Q: The target is tetrahydrofolate synthase from Spiroplasma.

Target sequence: MIKVDDIFIKTNSLFSKKYNLKKLLSDIGNPQDNLKVINVVGTNGKGSTSKFIYDGLLTKYKNVGLFTSPAFLYQNERIQLNNNLIGDDELKSIYDYYEKNYLQYELTFFEIWTFIAILFFSKYKMDYVVVEAGIGGLLDCTNLFNNQVAVCLTSVSMDHEELLGNSIESIINHKIKITKKNSPVFISEDNFIYKNFIDNYKDIKLIYTNKIKTEVDYQSANAGLAKELLKYLNVDFTNFIAPVGRFTILNENPLFLIDGCHNIDGVKKFVQEIKKYGDFIFLYASSKEKDHNQIINYLKENVSNLYITEFDHIKSWKISNEIKARFNYVNNWKIFLNKNIYNNIVVCGSLYFIPQVFEWYRSELDE

Starting minibinder: MSESQRNFLKRLLRQLVKDPERRREFEEFRRENGDDDDVDYDDEDEFLDSLLEIFVDFLDAKGVGDDDIFGPF

Modelled complex:
């Protein structure tokens, strides 16, 4: 398995040269046209919703694919077929094929992953492929599937303002414009507050979906969205299991809970969910995100045993001495967690931090 | 960060500065974020290495995929 911190894709192209992936696919005969695709777009919940749909489809259909991001532990997680990750040899073979023949198209990192996924799935008679968007919408490199079955619009909030605009309306517009002619758009209940704006898309079949009861309340909209999409595809299934790192209980007594929530909206929902667990140690680390100051201030007011830390990653937020003086700073999170392993522990923050905690926890369990 | 990861980021930075428009954007970002270090290095590799942290900040500001580039890191 190829770890997320291994250098696998060696592209020189940081910024998409608009339509280069589409041009390459056209030049090799549009293999993506053979794929029946569900596009999943939105700000939060794309990964969970994509997994829920994928798992549901597998109860009825023989060949179901998933293209998802980011990877949690292994790059192979990005491309799944019938509950199996793409194998190392096949992944390397497709990448070597691209590197040998198509470097002139100057694809970005995500465009190369999308290309690999398309070539991999095209080898099979696929019933459906669930495709999680990167940024989502009109400019997303996953906006290239002509055999689109449906679009799922998960929770929308302010994000990527430089690219998507500085209003909710602009963000919705960018994301929903992935929709192809005659494709329905299934809309998360989290977006019902925007219904007056969304209803202005008169040429799109809009299907508003209701939350369903889930053990983790913040998944209820994602589950409801997946349920209705699955019913549209003749699947009756609601036994949903979220991806690892999305409210993942590693141990119940004492509690050890991890969540990759990293923006203020996600953290607020997470904190509301965990209030039922009583007393716990809360360990937080952040990437260099615009929200990290807002988040730690929120946590200080709403969580009684808050600790903040740094982790070994170039994206790790380097905490100033001023902030270290205002909070309980942990210099070495591995030593800290090991010392407190018999207490209830909640760990939250960056999608670059939570995988390290998960890997550490599993290694300690084997000892 | 591993030497392999540092070398990969330096390669990406070399590629970025070959484009005059992208080079100008990065230099403006450096000035706006308090990095006025125009120190000449004798070794290009050492100079690029000194820029990696602010380069990552620049990529984040430009929306260059949090899950595109930094998945390998």
């Amino acid at each position: 398995m190829i770890k997320v911190d291994d250098i696998f894709i060696k592209t020189n192209s940081l910024f998409s040269k608009k339509y280069n992936l589409k041009k390459l696919l056209s030049d090799i005969g549009n293999p993506q046209d053979n794929l029946k695709v569900i596009n999943v777009v939105g700000t939060n919940g794309k990964g969970s919703t994509s997994k829920f749909i994928y798992d549901g489809l597998l109860t009825k259909y023989k060949n179901v694919g998933l293209f998802t991001s980011p990877a949690f532990l292994y790059q192979n997680e990005r491309i799944q077929l019938n509950n199996n990750l793409i194998g190392d040899d096949e992944l390397k073979s497709i990448y070597d094929y691209y590197e040998k023949n198509y470097l002139q198209y100057e694809l970005t990192f995500f465009e190369i992953w999308t290309f690999i996924a398309i070539l991999f799935f095209s080898k099979y008679k696929m019933d459906y492929v669930v495709v999680e968007a990167g940024i989502g919408g009109l400019l997303d490199c996953t906006n290239l599937f002509n055999n689109q079955v449906a679009v799922c619009l998960t929770s929308v909030s302010m994000d990527h303002e430089e690219l998507l605009g500085n209003s909710i309306e602009s963000i919705i517009n960018h994301k929903i414009k992935i929709t192809k002619k005659n494709s329905p758009v299934f809309i998360s209940e989290d977006n019902f507050i925007y219904k007056n704006f969304i209803d202005n898309y008169k040429d799109i079949k809009l299907i508003y979906t209701n939350k369903i009861k889930t053990e983790v309340d913040y998944q209820s909209a994602n589950a409801g969205l997946a349920k209705e999409l699955l019913k549209y595809l003749n699947v009756d299934f609601t036994n949903f299991i979220a991806p690892v790192g999305r409210f993942t209980i590693l141990n119940e007594n004492p509690l050890f809970l991890i969540d990759g929530c990293h923006n203020i909206d996600g953290v607020k929902k997470f904190v509301q969910e965990i209030k039922k667990y009583g007393d716990f140690i809360f360990l937080y680390a952040s990437s260099k995100e615009k929200d990290h100051n807002q988040i730690i201030n929120y946590l200080k007011e709403n969580v009684s045993n808050l600790y903040i830390t740094e982790f070994d990653h170039i994206k790790s937020w380097k905490i100033s001495n001023e902030i270290k003086a205002r909070f309980n700073y942990v210099n070495n999170w591995k030593i800290f967690l090991n010392k407190n392993i018999y207490n209830n522990i909640v760990v939250c923050g960056s999608l670059y931090f939570i995988p390290q905690v998960f890997e550490w926890y599993r290694s300690e369990l084997d000892e | 960060m591993s030497e392999s990861q540092r070398n990969f980021l330096k390669r990406l930075l070399r590629q970025l500065v070959k484009d005059p428009e992208r080079r100008r954007e990065f230099e403006e970002f450096r000035r706006e974020n308090g990095d006025d270090d125009d120190v000449d290095y004798d070794d290009e590799d050492e100079f690029l290495d000194s820029l990696l942290e602010i380069f990552v900040d620049f990529l984040d500001a430009k929306g260059v995929g949090d899950d595109d580039i930094f998945g390998p890191f």

A: All structures and outcomes here are computed predictions, and real binding may differ.

Q: The binder's F73 rests on target I7 and makes a backbone hydrogen bond to target H313. What does F73P do?

A: It is predicted to weaken binding greatly relative to the starting design, which stays the reference. No reliable pose emerges. Proline lacks an aromatic ring and a backbone NH, either of which may matter in this sequence.

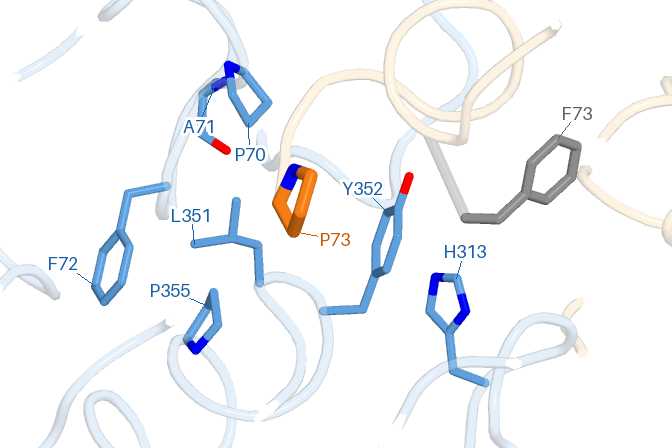
F73P is overlaid on the reference pose near target P70, H313 and Y352, with the old side chain gray, the new orange and target residues blue. Throughout, dashed lines are the polar contacts of just the one model drawn; some don't hold up in repeat predictions, and the text doesn't count them.

Q: What about R11M/L52M/P72G? R11 hydrogen-bonds to target N12, L52 grazes target I314, and P72 lies against target I7 and F109.

A: This mutant is expected to be a weaker binder, and its placement is uncertain. Losing a polar contact or loosening the tail with glycine could contribute.

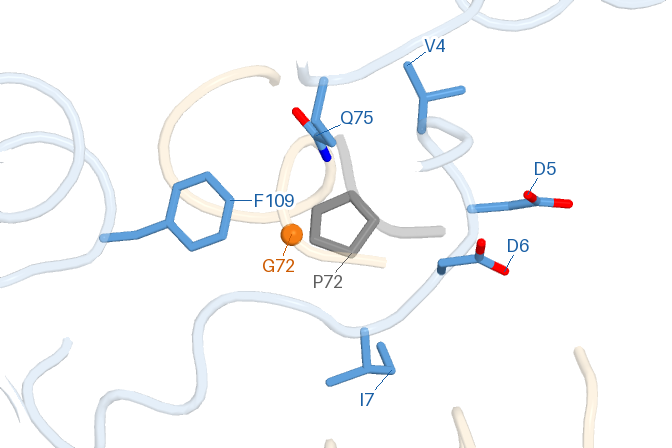
P72G is overlaid on the reference pose beside target I7 and F109.

Q: And L9M/L59V/D66N? L9 brushes target I314, L59 meets target L14, and D66 has a backbone hydrogen bond to target Y352.

A: Predicted binding weakens. Without a dependable pose, the contacts cannot say which edit is responsible.

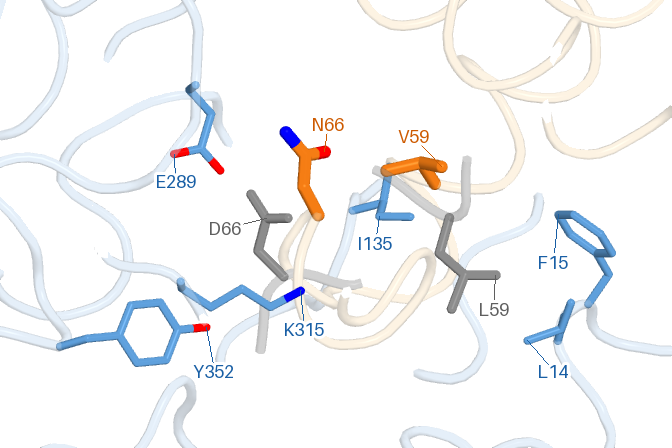
D66N and L59V appear with target L14, K315 and Y352.

Q: How does L9V/L59M/F73N fare? The old residues touch target I314 lightly, L14, and I7 plus H313, respectively.

A: It is expected to be a much weaker binder, with no clear docking position. Replacing the terminal ring with a small polar amide may contribute, though that edit is not isolated.

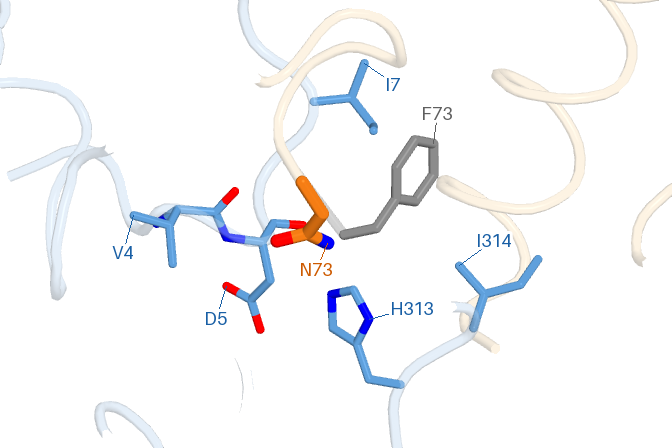
F73N is laid onto the reference pose near target I7 and H313.

Q: Q15, in the binder's first helix, leans on target N12. What happens with Q15N?

A: This edit is predicted to strengthen binding, and the mutant becomes the reference. N15 keeps the packing and adds a hydrogen bond to target N12, probably because the shorter side chain positions its amide better. Binder E53 also gains a salt bridge to target K318.

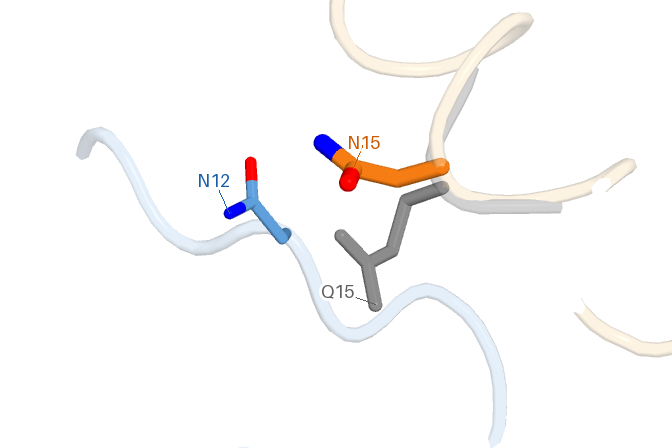
Q15N is shown with target N12.

Q: What of K62S/G71Q/P72Q? K62 sits against target F15, while G71 and P72 now just skim target Q75 and V4.

A: A far weaker binder is expected, and its pose is unresolved. Serine may be too short to cover target F15, or the glutamines may disturb the tail's turn.

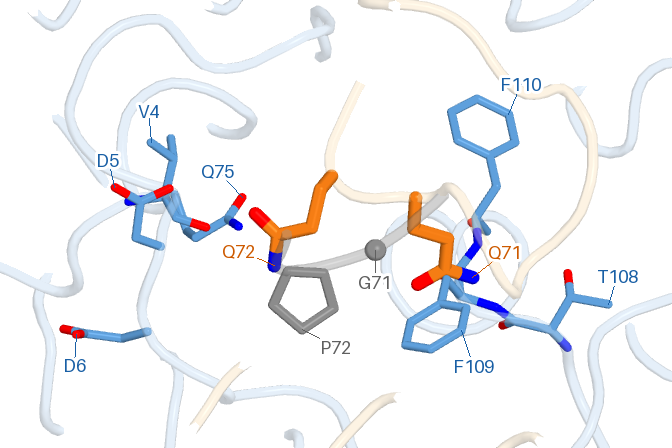
P72Q and G71Q are superimposed on the reference pose near target V4, Q75 and F109.

Q: And A61P/F73L? A61, in the third helix, hardly reaches target E162, and F73 now nestles against target H313 and Y352.

A: The pair is predicted to weaken binding sharply. No trustworthy pose results, but proline could disrupt the helix, and leucine may fill the ring's space poorly.

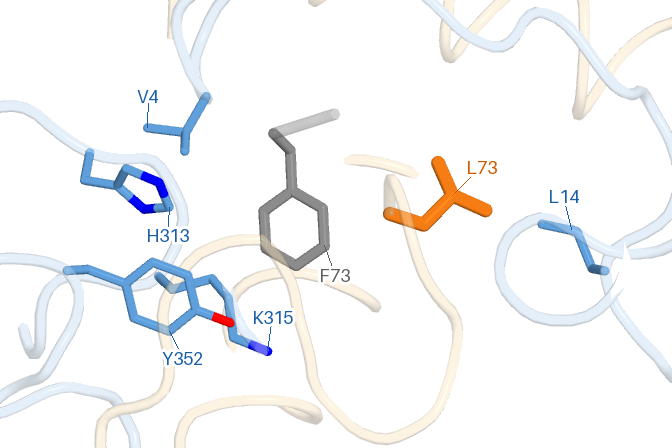
F73L is placed on the reference pose beside target H313 and Y352.

Q: What does G65S/D67E/F73P do? G65's backbone hydrogen-bonds to target K315, D67 has no consistent partner, and F73 contacts target H313 and Y352.

A: This mutant is expected to be a much weaker binder and cannot be placed reliably. That echoes F73P alone, although the other edits may contribute.

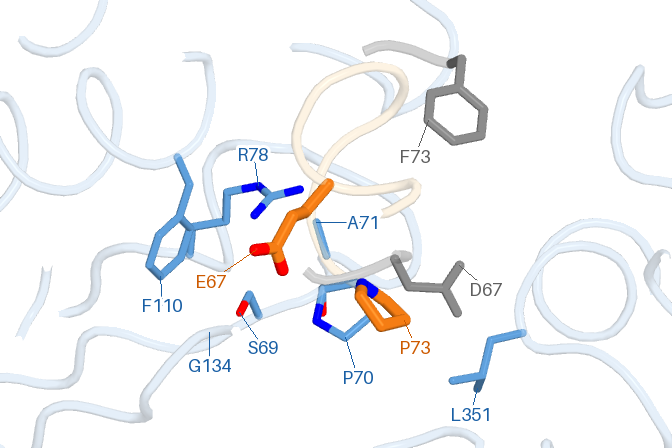
F73P and D67E are overlaid on the reference pose near target P70, R78 and L351.

Q: What about P72S, where the tail's proline only grazes target V4?

A: A stronger binder is expected, so P72S joins Q15N in the reference. S72 packs against target F109 and hydrogen-bonds to target W113. Binder I69, F70 and G71 gain contacts with target L14, Y352 and Q75, though E53 loses its salt bridge to target K288. A small, flexible residue with a hydroxyl may help the whole tail settle.

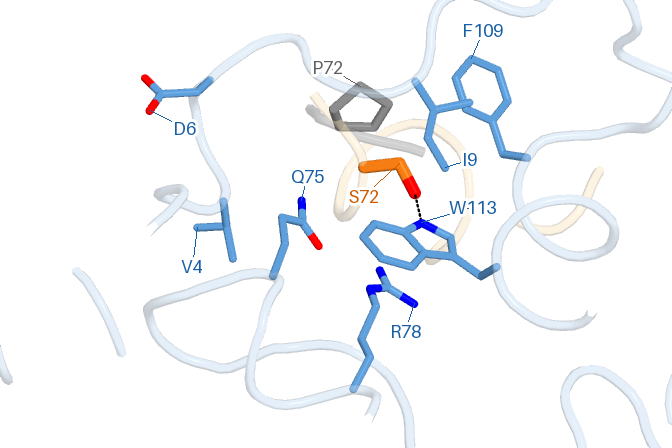
P72S appears among target V4, Q75, F109 and W113.

Q: How about R22Y/L59G/D67E? R22 rests on target F15, L59 brushes target L14, and D67 now hydrogen-bonds to target S69 and touches target P70.

A: Together they are predicted to weaken binding severely, leaving no credible pose. Glycine may destabilize the third helix, and the longer glutamate may fit poorly.

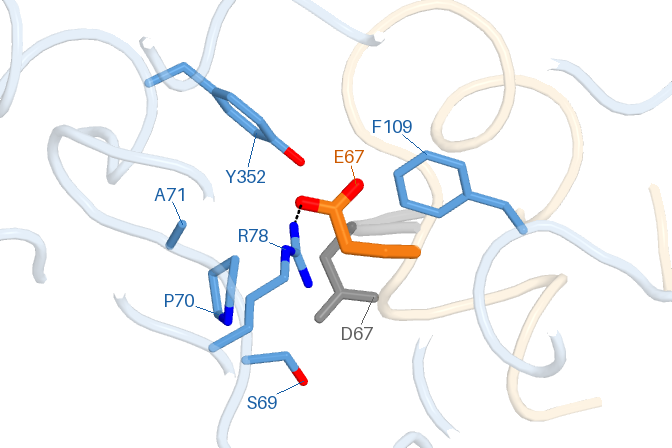
D67E is shown near target S69, P70 and R78.

Q: V56, in that same helix, lies against target I314. What comes of V56W?

A: The mutant is expected to be a weaker binder. W56 reaches both target I314 and K315, but binder F70 loses its contacts with them. The bulky indole probably displaces F70, a cost that E53's restored salt bridge to target K288 apparently does not repay.

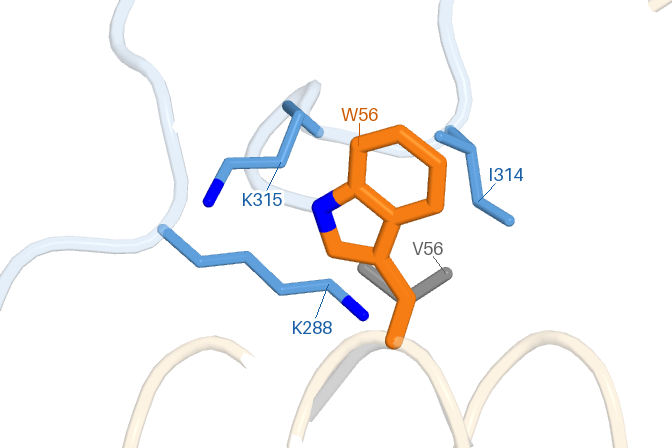
V56W is drawn with target K288, I314 and K315.

Q: And Q5N/D68I/S72D? Q5 hydrogen-bonds to the target backbone at D5 and touches target I7, D68 bonds to it at F110, and S72 engages target F109 and W113.

A: These edits are predicted to weaken binding. N5 adds a hydrogen bond to target I7's backbone, but I68 only skims target I7, L14 and F109, and D72 just brushes target P70 and Y352. The hydrogen bonds lost at 68 and 72 plausibly outweigh the gain.

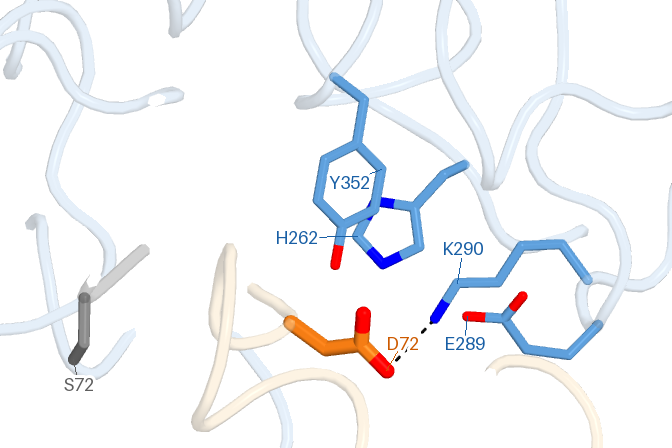
S72D is shown near target E289, K290 and Y352, with the old binder laid onto the new pose.

Q: What happens with F8H/L59A/F73P? Binder F8 contacts target I7, K10 and F109, L59 grazes target L14, and F73 now shares a backbone hydrogen bond with target D6.

A: The combination is predicted to strengthen binding and becomes the reference. H8 retains target I7 and F109, A59 packs against target L14, and P73 tucks against target V4, P70 and A71. With S72 present, the tail may sit where proline now fits, but F8H or L59A could also account for the gain.

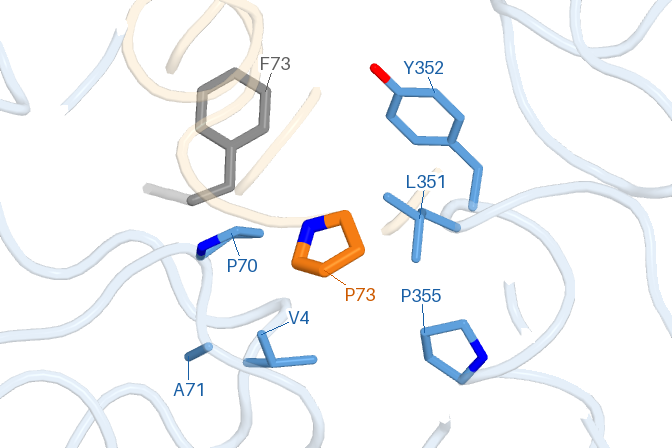
F73P is shown near target V4, P70 and A71, with the old binder laid onto the new pose.

Q: And G65S/F70Y? G65 lightly touches target I135, while F70 lies against target H313, I314, K315 and Y352.

A: This mutant is expected to be a stronger binder, and both edits are kept. S65 packs against target I135, and Y70 holds the same partners. Binder M1 gains contacts with target D312 and H313, and L9 with target I314, while E53 and D60 lose salt bridges and D66 a hydrogen bond. Improved packing may explain the result, though neither edit is isolated.

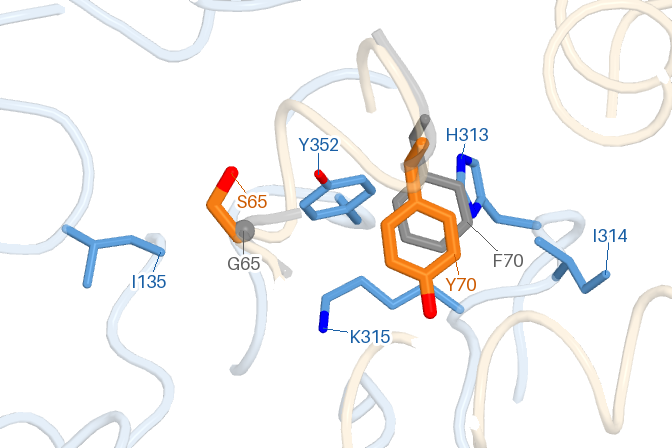
F70Y and G65S appear with target I135, H313, I314, K315 and Y352.

Q: Which design comes out best overall?

A: The one carrying F8H/Q15N/L59A/G65S/F70Y/P72S/F73P. It is expected to be a much stronger binder than the start, with a confidently modelled interface.

Its sequence: MSESQRNHLKRLLRNLVKDPERRREFEEFRRENGDDDDVDYDDEDEFLDSLLEIFVDFADAKGVSDDDIYGSP

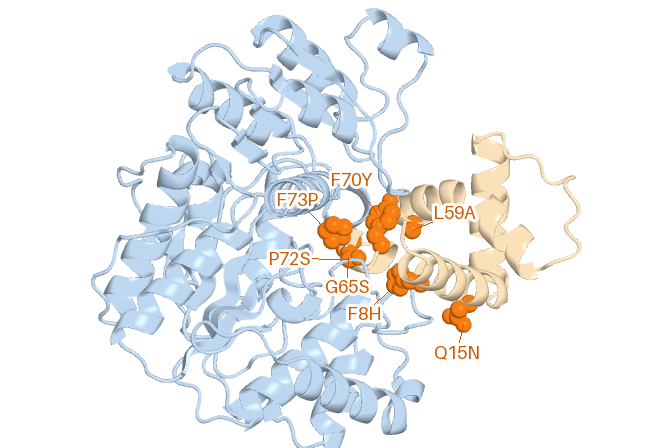
The final complex shows the target in pale blue and the binder in pale orange, with side chains changed from the start as orange spheres.

Q: What does this target want from a binder?

A: The predictions favor nonpolar cover for target L14 and F15, supplied by binder L12, L16, F55, A59 and V64. They also favor an aromatic ring at binder position 70 against target H313 to K315 and Y352, with a compact neighbor such as V56 on target I314.

The clearest gains come from short polar side chains: asparagine at 15, bonding to target N12, and serine at 72, which ends up bonding to target V4's backbone. In the final model, binder D57, D66 and D67 pair with target K288, K315 and R78, while D68 hydrogen-bonds to target T108 through F110.

The predictions argue against tryptophan at 56 and, less directly, against proline or glycine in the third helix and loss of the hydrogen bonds at 68 and 72. Position 73 depends on context: proline is disfavored in the starting sequence, yet packs well in designs carrying H8, A59 and S72.